Student: The target is bacterial inositol-1-monophosphatase.

Target sequence: MHPILNIATIAAKEAGEFIANQLNNIDRISIEEKGRNDYVSEVDKHAEQIIIDTIRKYYPEHSIKAEESGHHKTDSDFEWIIDPLDGTTNFLHQFPQFAVSIAVTEKGRLTHGVVYDPLKDELFSASRGEGARLNNYRIRVSEQKTLQNALMATGIPYYDFDYVDAYLESLKQFMLSTAGIRRAGSAALDLAYVACGRVDGYWELKLKPWDIAAGALIVMEAGGLVTDFKGGNNFLESGNLIAANGKMLKEMAKIIGQTIPEEYRR

Starting minibinder: DDDDEDESFYNMTKAFDYARKAGDVALTDADAFRRYYEQAKGYVSKLDLEDREFLYNYYKAWAEGGEVFFTEEELRELFGL

Co-folded model of the target and the binder:
């Protein structure tokens, strides 16, 4: 086991345990909606600090990119990309689909990733070249070859009307072409589920690097492919992402090319 | 037919796996690179043109992004393009 992956695992589990313990407290403050949103924001910030403190204890020179704290750049080759609570709306509503996502790059290349679901106690992990695992079991993407029998995962871009129409066209074609669609509310878990074969493919637009970096590596180490909407590897920058086995991804990319205008595929 | 699609899927999967391994070690282990590269070529030779072009474009983008360490010449030779 790589030392960096071990520290990422410790950080994800400690943050995840804290998050899970806070779930009961939402009920105790549910009288006021503003109070719940403020509480969830504080849970997110505290979970992020647990992760950052763990990283700085062992690797004080590494760079950190995190949703709440922003970008702490150093001249190190190593950078950590952190989403302490992917699925905050799910957490707010006690819908049991949220995770900790931690990725590491070395010289800009994804080298380690963990996605930890604290409620299911499921740790998805990978180091580049070492394959992907779920709780010490090796995992691989599904062998589903055709869209017709495929189960898909996706997310809905509620906050940008320019993307919504393009997304809805893609959703329509995937509805007509596949066996089913799941919109579970956590990009990190959607990717982890592709990696372990629970779903056969995933597509989404306008994601942040901390939503997808760890899950993307885990999919690739599970024998899957991850592309942006132009067939390339710019998904951390564009936020546009397709993930599946190679045959499935080729078919999904055809639908994306037919339904998402070129201006939104960047 | 189902047997052809199963064989095509297997060959594509193996071609991806070995091509990635080759690209990862290209700068650090010439013997491992050659072994993985030849394995990848073996599986690629069983793919149709559409699948070879898809894989070529995928790994070209990865090489341009610094994720794997193929030269353009190595990519064209690997995928028969």
């Amino acid at each position: 086991m790589h030392p960096i992956l071990n520290i990422a695992t410790i950080a994800a589990k400690e943050a995840g345990e804290f998050i899970a313990n806070q779930l009961n407290n939402i009920d105790r403050i549910s009288i006021e909606e503003k109070g719940r949103n403020d509480y969830v924001s504080e849970v997110d910030k505290h979970a992020e600090q647990i992760i950052i403190d763990t990283i700085r204890k062992y690797y004080p020179e590494h760079s950190i990119k995190a949703e709440e704290s922003g970008h702490h750049k150093t001249d190190s080759d190593f950078e950590w990309i952190i989403d302490p609570l992917d699925g905050t709306t799910n957490f707010l509503h006690q819908f049991p689909q949220f995770a900790v996502s931690i990725a590491v790059t070395e010289k800009g290349r994804l080298t380690h990733g963990v996605v930890y679901d604290p409620l299911k106690d499921e740790l998805f992990s990978a180091s580049r070249g070492e394959g992907a695992r779920l709780n010490n079991y090796r995992i691989r993407v599904s062998e589903q070859k055709t869209l017709q029998n495929a189960l898909m995962a996706t997310g809905i871009p509620y906050y940008d009307f320019d993307y919504v129409d393009a997304y809805l066209e893609s959703l329509k074609q995937f509805m007509l072409s596949t066996a089913g669609i799941r919109r579970a509310g956590s990009a990190a878990l959607d990717l982890a589920y592709v990696a372990c074969g629970r779903v056969d493919g995933y597509w989404e637009l306008k994601l942040k690097p901390w939503d997808i970096a760890a899950g993307a590596l885990i999919v690739m180490e599970a024998g899957g492919l991850v592309t942006d909407f132009k067939g390339g590897n710019n998904f951390l920058e564009s936020g546009n992402l397709i993930a599946a086995n190679g045959k499935m991804l080729k078919e999904m990319a055809k639908i994306i090319g037919q339904t998402i205008p070129e201006e939104y595929r960047r | 037919d189902d047997d052809d699609e199963d064989e095509s899927f297997y060959n594509m999967t193996k071609a991806f796996d070995y091509a990635r391994k080759a690209g990862d070690v290209a700068l650090t282990d010439a013997d491992a690179f050659r072994r993985y590269y030849e394995q990848a070529k073996g599986y690629v030779s069983k793919l149709d043109l559409e699948d070879r072009e898809f894989l070529y474009n995928y790994y070209k983008a990865w090489a341009e992004g610094g994720e794997v360490f193929f030269t353009e010449e190595e990519l064209r030779e690997l995928f028969g393009l």

All structures and binding outcomes here are computed predictions, not measurements.

The first candidate carries D24L, replacing a binder aspartate in helix 1 that forms salt bridges with the target's Arg109 and Arg128. What is the expected effect on binding?

Tutor: It is expected to enhance binding. Leu24 rests against the target's Arg128. Elsewhere, binder Phe16 gains contact with target Gly223, while binder Glu67 loses a backbone hydrogen bond to target Arg109. Arginine has a hydrocarbon stem as well as a charged tip, so nonpolar packing may suit this spot better than charge pairing. This candidate becomes the reference, the design on which further replacements are built and judged.

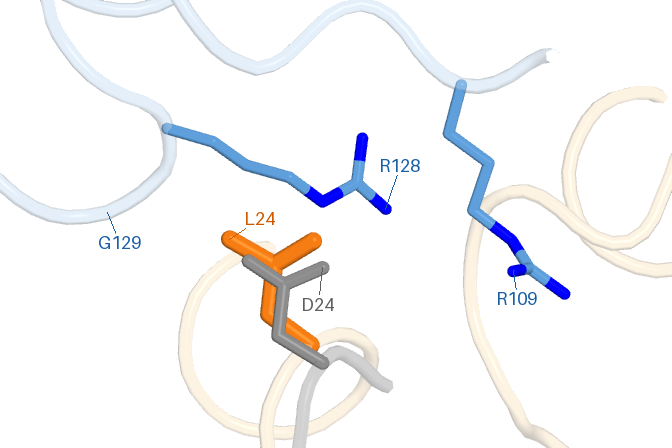
D24L is shown with the old side chain in gray, the new one in orange, and target residues Arg109, Arg128 and Gly129 in blue. Dashes in these pictures mark polar contacts in a single prediction; a bond that most other predictions lack is treated as absent in the text.

Student: Binder Asp17, also in helix 1, forms a salt bridge with the target's Arg140. How does D17M affect affinity?

Tutor: Predicted affinity decreases. Met17 only grazes Arg140, and binder Phe16 loses its contact with target Gly223. The neutral methionine probably offers too little packing to make up for the lost charge pair. The reference keeps Asp17.

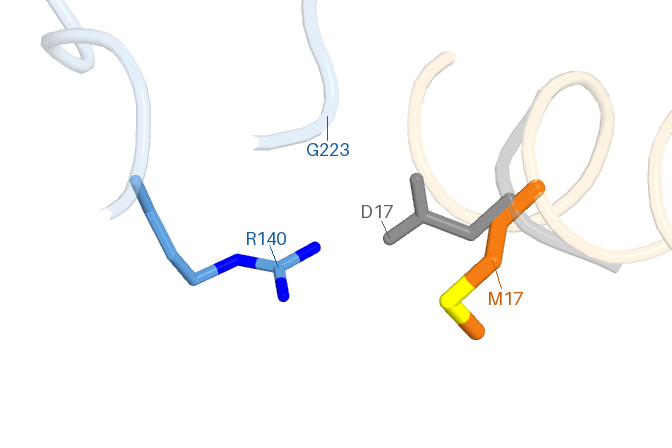
D17M is shown with target residues Arg140 and Gly223.

Student: One helical turn along, binder Arg20 pairs with the target's Glu221. Is R20A deleterious to binding?

Tutor: Yes, it is predicted to be strongly deleterious. Ala20 makes no lasting contact with the target. A methyl group has neither the reach nor the positive charge to engage Glu221, which likely accounts for the large loss. Arg20 stays.

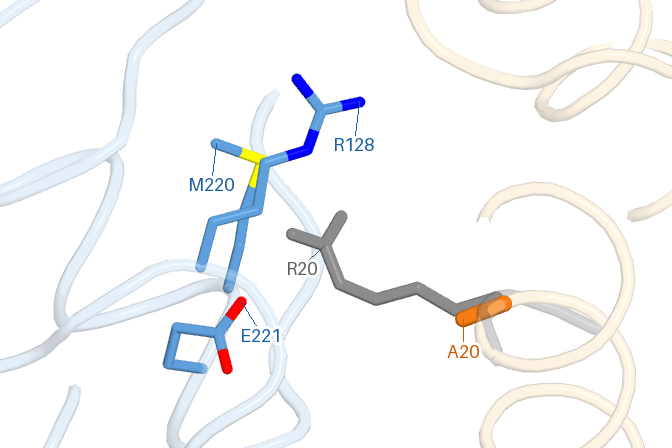
R20A is shown with target residues Arg128, Met220 and Glu221.

Student: Phe16, in the binder's helix 1, lies against the target's Gly223, Gly224 and Leu225. Does binding rise after F16H?

Tutor: Yes, modelled binding rises sharply. His16 still touches Leu225 and now forms a hydrogen bond with the backbone of Gly224. Glycines leave the backbone accessible, and histidine seems to suit this site by combining a flat ring for packing with nitrogens for hydrogen bonding. F16H joins D24L in the reference.

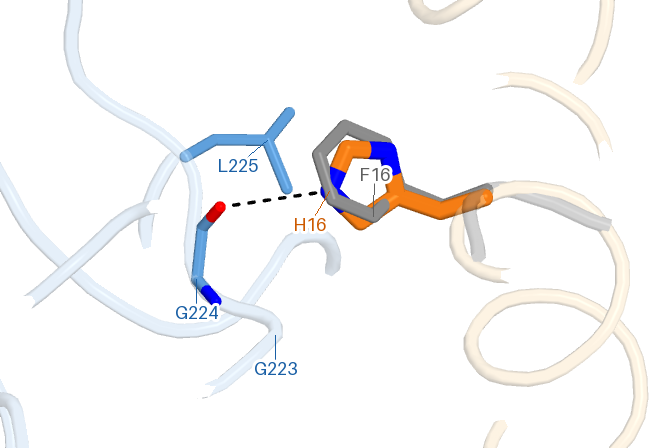
F16H is shown with target residues Gly223, Gly224 and Leu225.

Student: The next candidate combines E5A and R20E in helix 1. Binder Glu5 just brushes the target's Lys145 and Thr146, while binder Arg20 has its salt bridge to target Glu221. What should the pair do to binding?

Tutor: It is expected to diminish binding greatly. Ala5 hardly reaches Lys145, and Glu20 puts a negative charge beside the negative Glu221. The two replacements are not separated here, but turning attraction into repulsion at position 20 is the likelier cause, given the loss with R20A alone. Neither is kept.

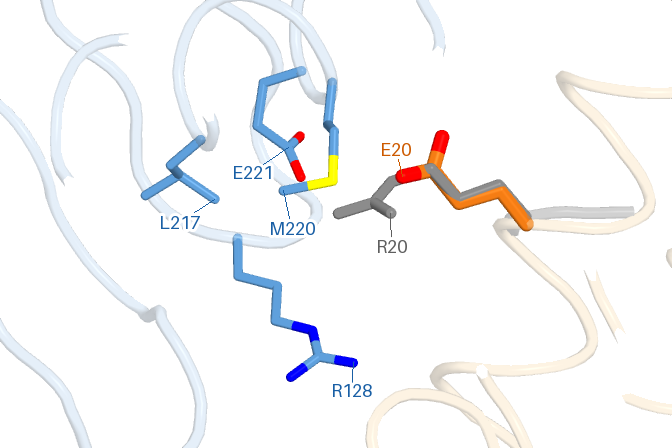
R20E is shown with target residues Arg128, Leu217, Met220 and Glu221.

Student: Binder Met12, in helix 1, sits against the target's Gly246 and Lys247. Evaluate the effect of M12F on affinity.

Tutor: There is no discernible effect on computed affinity. Phe12 covers the same residues, suggesting that a flexible chain and an aromatic ring provide similarly useful nonpolar surface here. The reference retains Met12.

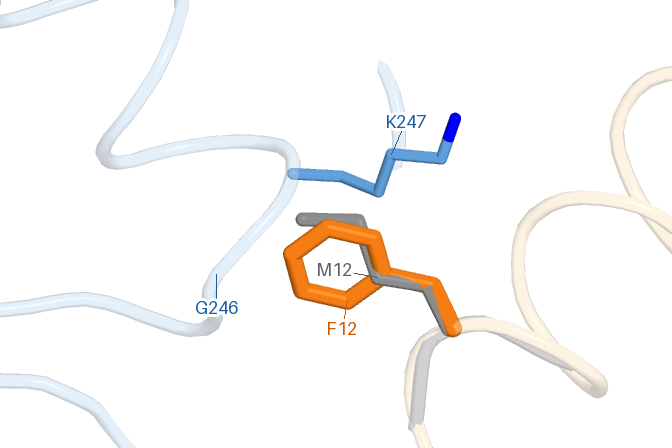
M12F is shown with target residues Gly246 and Lys247.

Student: Early in helix 1, binder Asp6 leans on the target's Lys145 and forms a salt bridge with it. Is D6E deleterious?

Tutor: No, it is predicted to be neutral. Glu6 preserves both the packing and the salt bridge, and the flexible lysine can presumably accommodate a slightly longer acid. Asp6 stays.

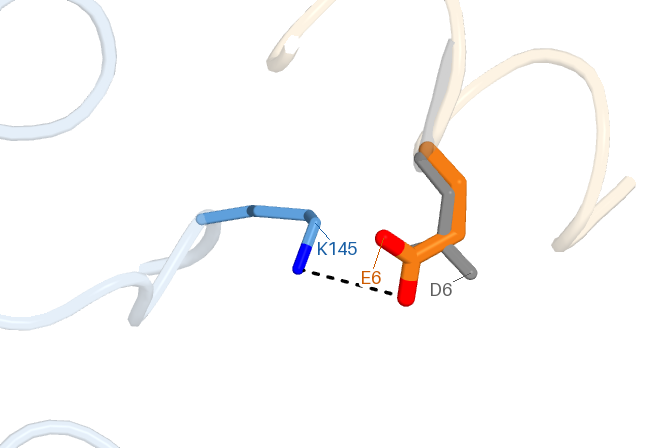
D6E is shown with target residue Lys145.

Student: In helix 3, binder Trp62 contacts the target's Met220, Asn233 and Phe235, while binder Gly65 scarcely reaches Asn233. Does binding rise with W62Q and G65S together?

Tutor: Yes, predicted binding rises. Gln62 and Ser65 both form hydrogen bonds with Asn233, and Ser65 also nestles against it. Binder Glu67 stops packing against target Arg109. Polar side chains may suit this loop asparagine better than a bulky ring and a bare glycine do, though neither replacement can be credited alone. Both enter the reference.

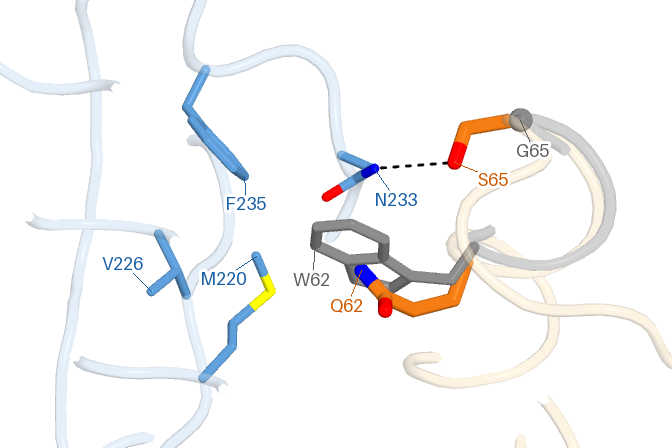
W62Q and G65S are shown with target residues Met220, Val226, Asn233 and Phe235.

Student: Back in helix 1, binder Ser8 forms a hydrogen bond with the target's Lys247. What is the expected effect of S8D?

Tutor: It is expected to have no real effect. Asp8 makes only marginal contact with Lys247, with no salt bridge despite their opposite charges. The serine's hydrogen bond apparently contributes little. The reference is unchanged.

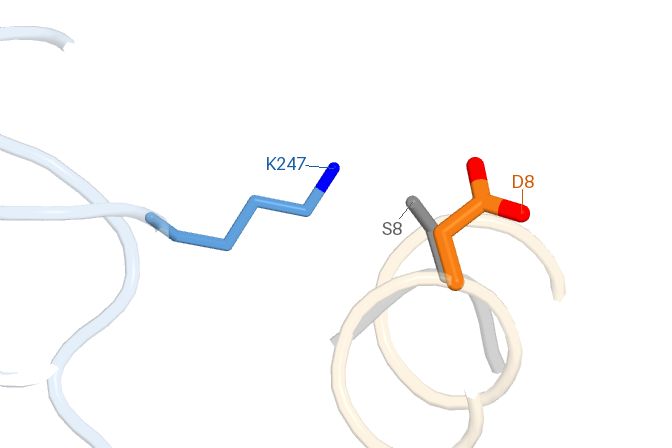
S8D is shown with target residue Lys247.

Student: S8Q swaps that same serine, with its bond to target Lys247, for a longer, neutral side chain. How does affinity respond?

Tutor: Modelled affinity shows no clear change. Gln8 merely skims Lys247. Both replacements give up the hydrogen bond without an evident cost, which suggests a tolerant position. Ser8 remains.

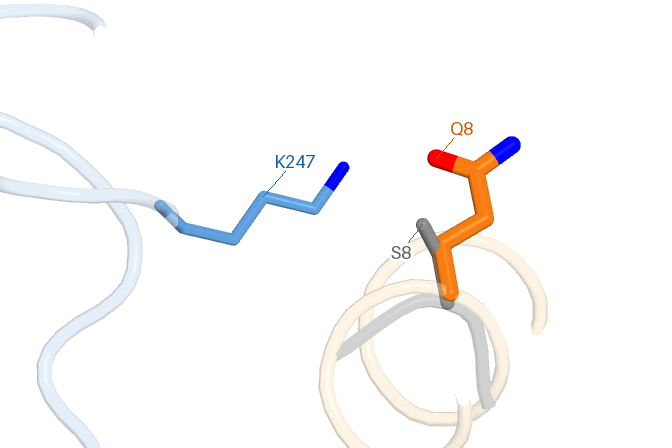
S8Q is shown with target residue Lys247.

Student: Binder His16 bonds to the backbone of target Gly224 and touches target Leu225, while binder Ser65 bonds to and rests against target Asn233. Is combining H16L with S65H deleterious?

Tutor: Yes, it is deleterious in the predictions. Leu16 keeps the Leu225 contact but lacks the hydrogen bond, whereas His65 preserves both kinds of contact with Asn233. Binder Phe54 also loses contact with target Gly246. The missing bond at position 16 is a plausible cause, since nonpolar phenylalanine also fares worse than histidine there, but S65H may contribute. The reference keeps His16 and Ser65.

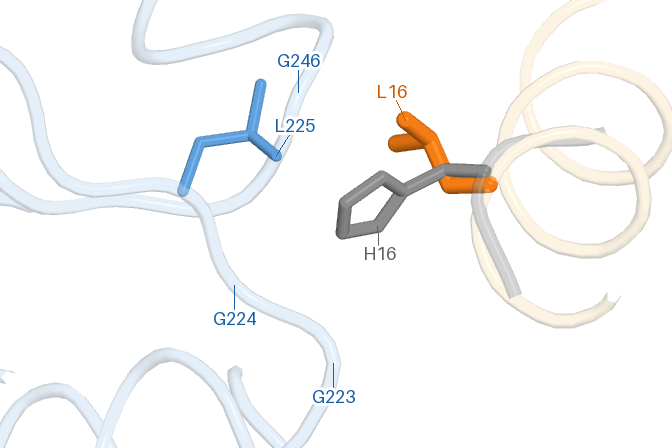
H16L is shown with target residues Gly223, Gly224, Leu225 and Gly246.

Student: Another candidate pairs E5D with Q62A. Binder Glu5 has only a glancing contact with target Lys145, and binder Gln62 forms a hydrogen bond with target Asn233. Does binding rise?

Tutor: No, computed binding stays about level. Asp5 remains at the fringe of Lys145, Ala62 hardly meets Asn233, and binder Glu67 picks up contact with target Met220. The glutamine's hydrogen bond may be dispensable, or the other changes may offset its loss. Neither replacement is carried forward.

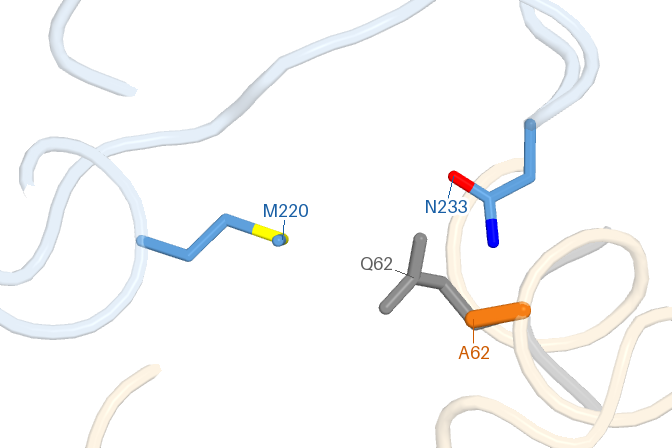
Q62A is shown with target residues Met220 and Asn233.

Student: Binder Ala61, in helix 3, lies against the target's Gly232. What is expected of A61S?

Tutor: It is expected to leave binding much the same. Ser61 keeps that contact and adds a hydrogen bond to the backbone of target Asn233. The new bond may only repay the cost of taking the hydroxyl out of water. Ala61 stays.

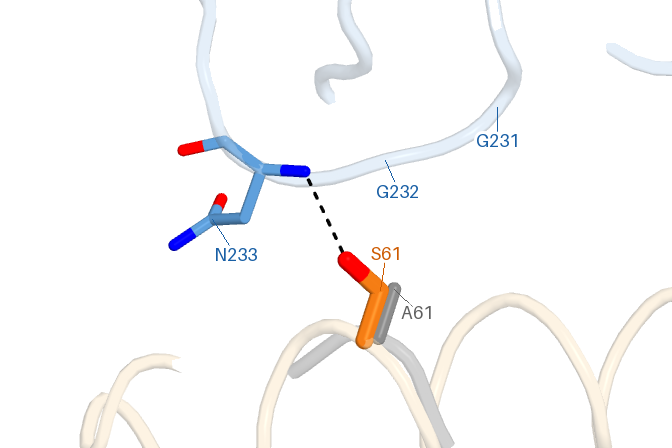
A61S is shown with target residues Gly231, Gly232 and Asn233.

Student: Consider binder Gln62 again, with its hydrogen bond to target Asn233. Evaluate the effect of Q62T on affinity.

Tutor: No discernible effect is predicted. Thr62 sits against Asn233 without the hydrogen bond, and binder Glu67 again gains contact with target Met220. Like the alanine candidate, this suggests that position 62 need not bond to Asn233. The reference retains Gln62.

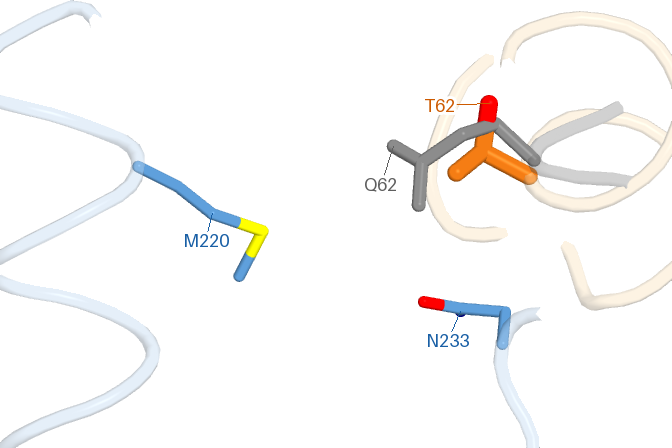
Q62T is shown with target residues Met220 and Asn233.

Student: Binder Lys14 is in helix 1 and has no persistent contact with the target. Is K14M deleterious?

Tutor: No, it is modelled as neutral. Met14 does not engage the target either, which is probably why removing the charge matters so little. Lys14 stays.

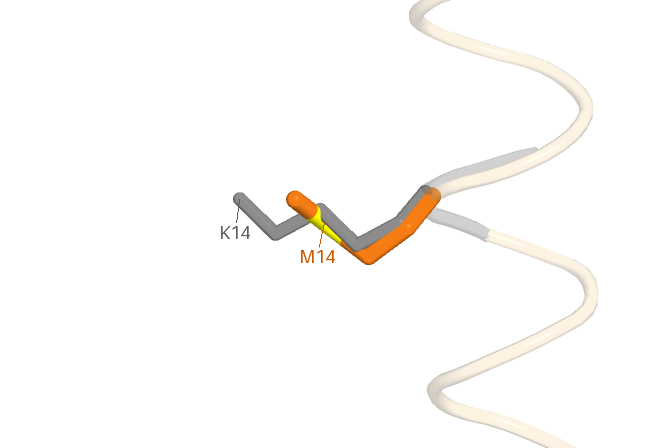
K14M is shown with no target residue near enough to be drawn.

Student: Q62R puts a long, positive side chain in place of the binder glutamine that bonds to target Asn233. Does binding rise?

Tutor: No, predicted binding stays flat. Arg62 bonds to and lies against Asn233, and adds a hydrogen bond to the backbone of target Val226. Meanwhile, packing is lost between binder Phe54 and target Gly246, and between binder Ser65 and Asn233. The gains and losses may cancel, or this position may simply accept many side chains. Gln62 is kept.

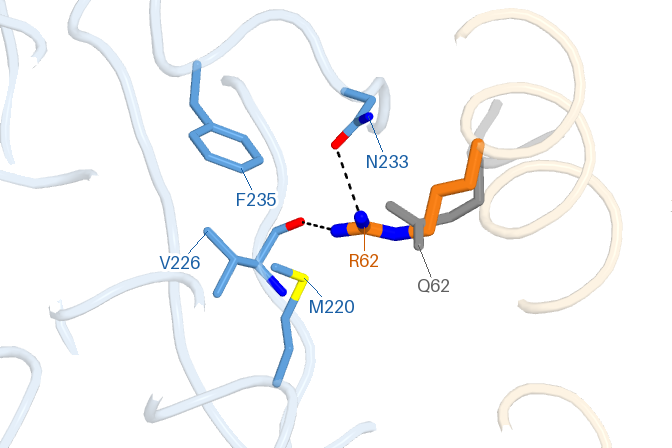
Q62R is shown with target residues Met220, Val226, Asn233 and Phe235.

Student: Which design ranks best overall?

Tutor: It is the reference carrying D24L, F16H, W62Q and G65S. It is predicted to bind far better than the starting design, and its interface is modelled with confidence.

Final sequence: DDDDEDESFYNMTKAHDYARKAGLVALTDADAFRRYYEQAKGYVSKLDLEDREFLYNYYKAQAESGEVFFTEEELRELFGL

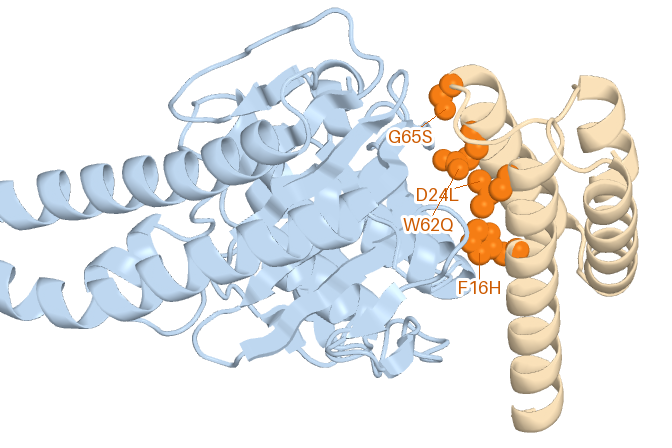
The whole final complex is shown with the target in pale blue, the binder in pale orange, and the side chains that differ from the start as orange spheres.

Student: What does this target want from a binder?

Tutor: The clearest predicted preferences lie along the binder's helix 1. Position 16 favors histidine, which can bond to the backbone of target Gly224 while touching Leu225. Position 20 favors arginine opposite target Glu221, and position 17 favors aspartate opposite target Arg140. Position 24 does better with leucine against target Arg128 than with aspartate, so each salt bridge has to be judged in its own setting.

On helix 3, the predictions favor glutamine at 62 with serine at 65, facing target Asn233, over tryptophan with glycine. With Ser65 present, several side chains serve about equally at 62.

Other contacts hold in the final model but are never varied, so their importance is untested. Binder Phe54 and Tyr58 cover target Leu225, binder Phe9 lies against target Lys145 and Lys247, and binder Glu50 and Asp51 pair with target lysines, including Lys250.

The predictions argue against removing or reversing the charge at binder position 20, giving up the acid at 17, or placing a purely nonpolar side chain at 16. The replacements tried at 6, 8, 12, 14 and 61 change little, and an added hydrogen bond does not by itself ensure better predicted binding.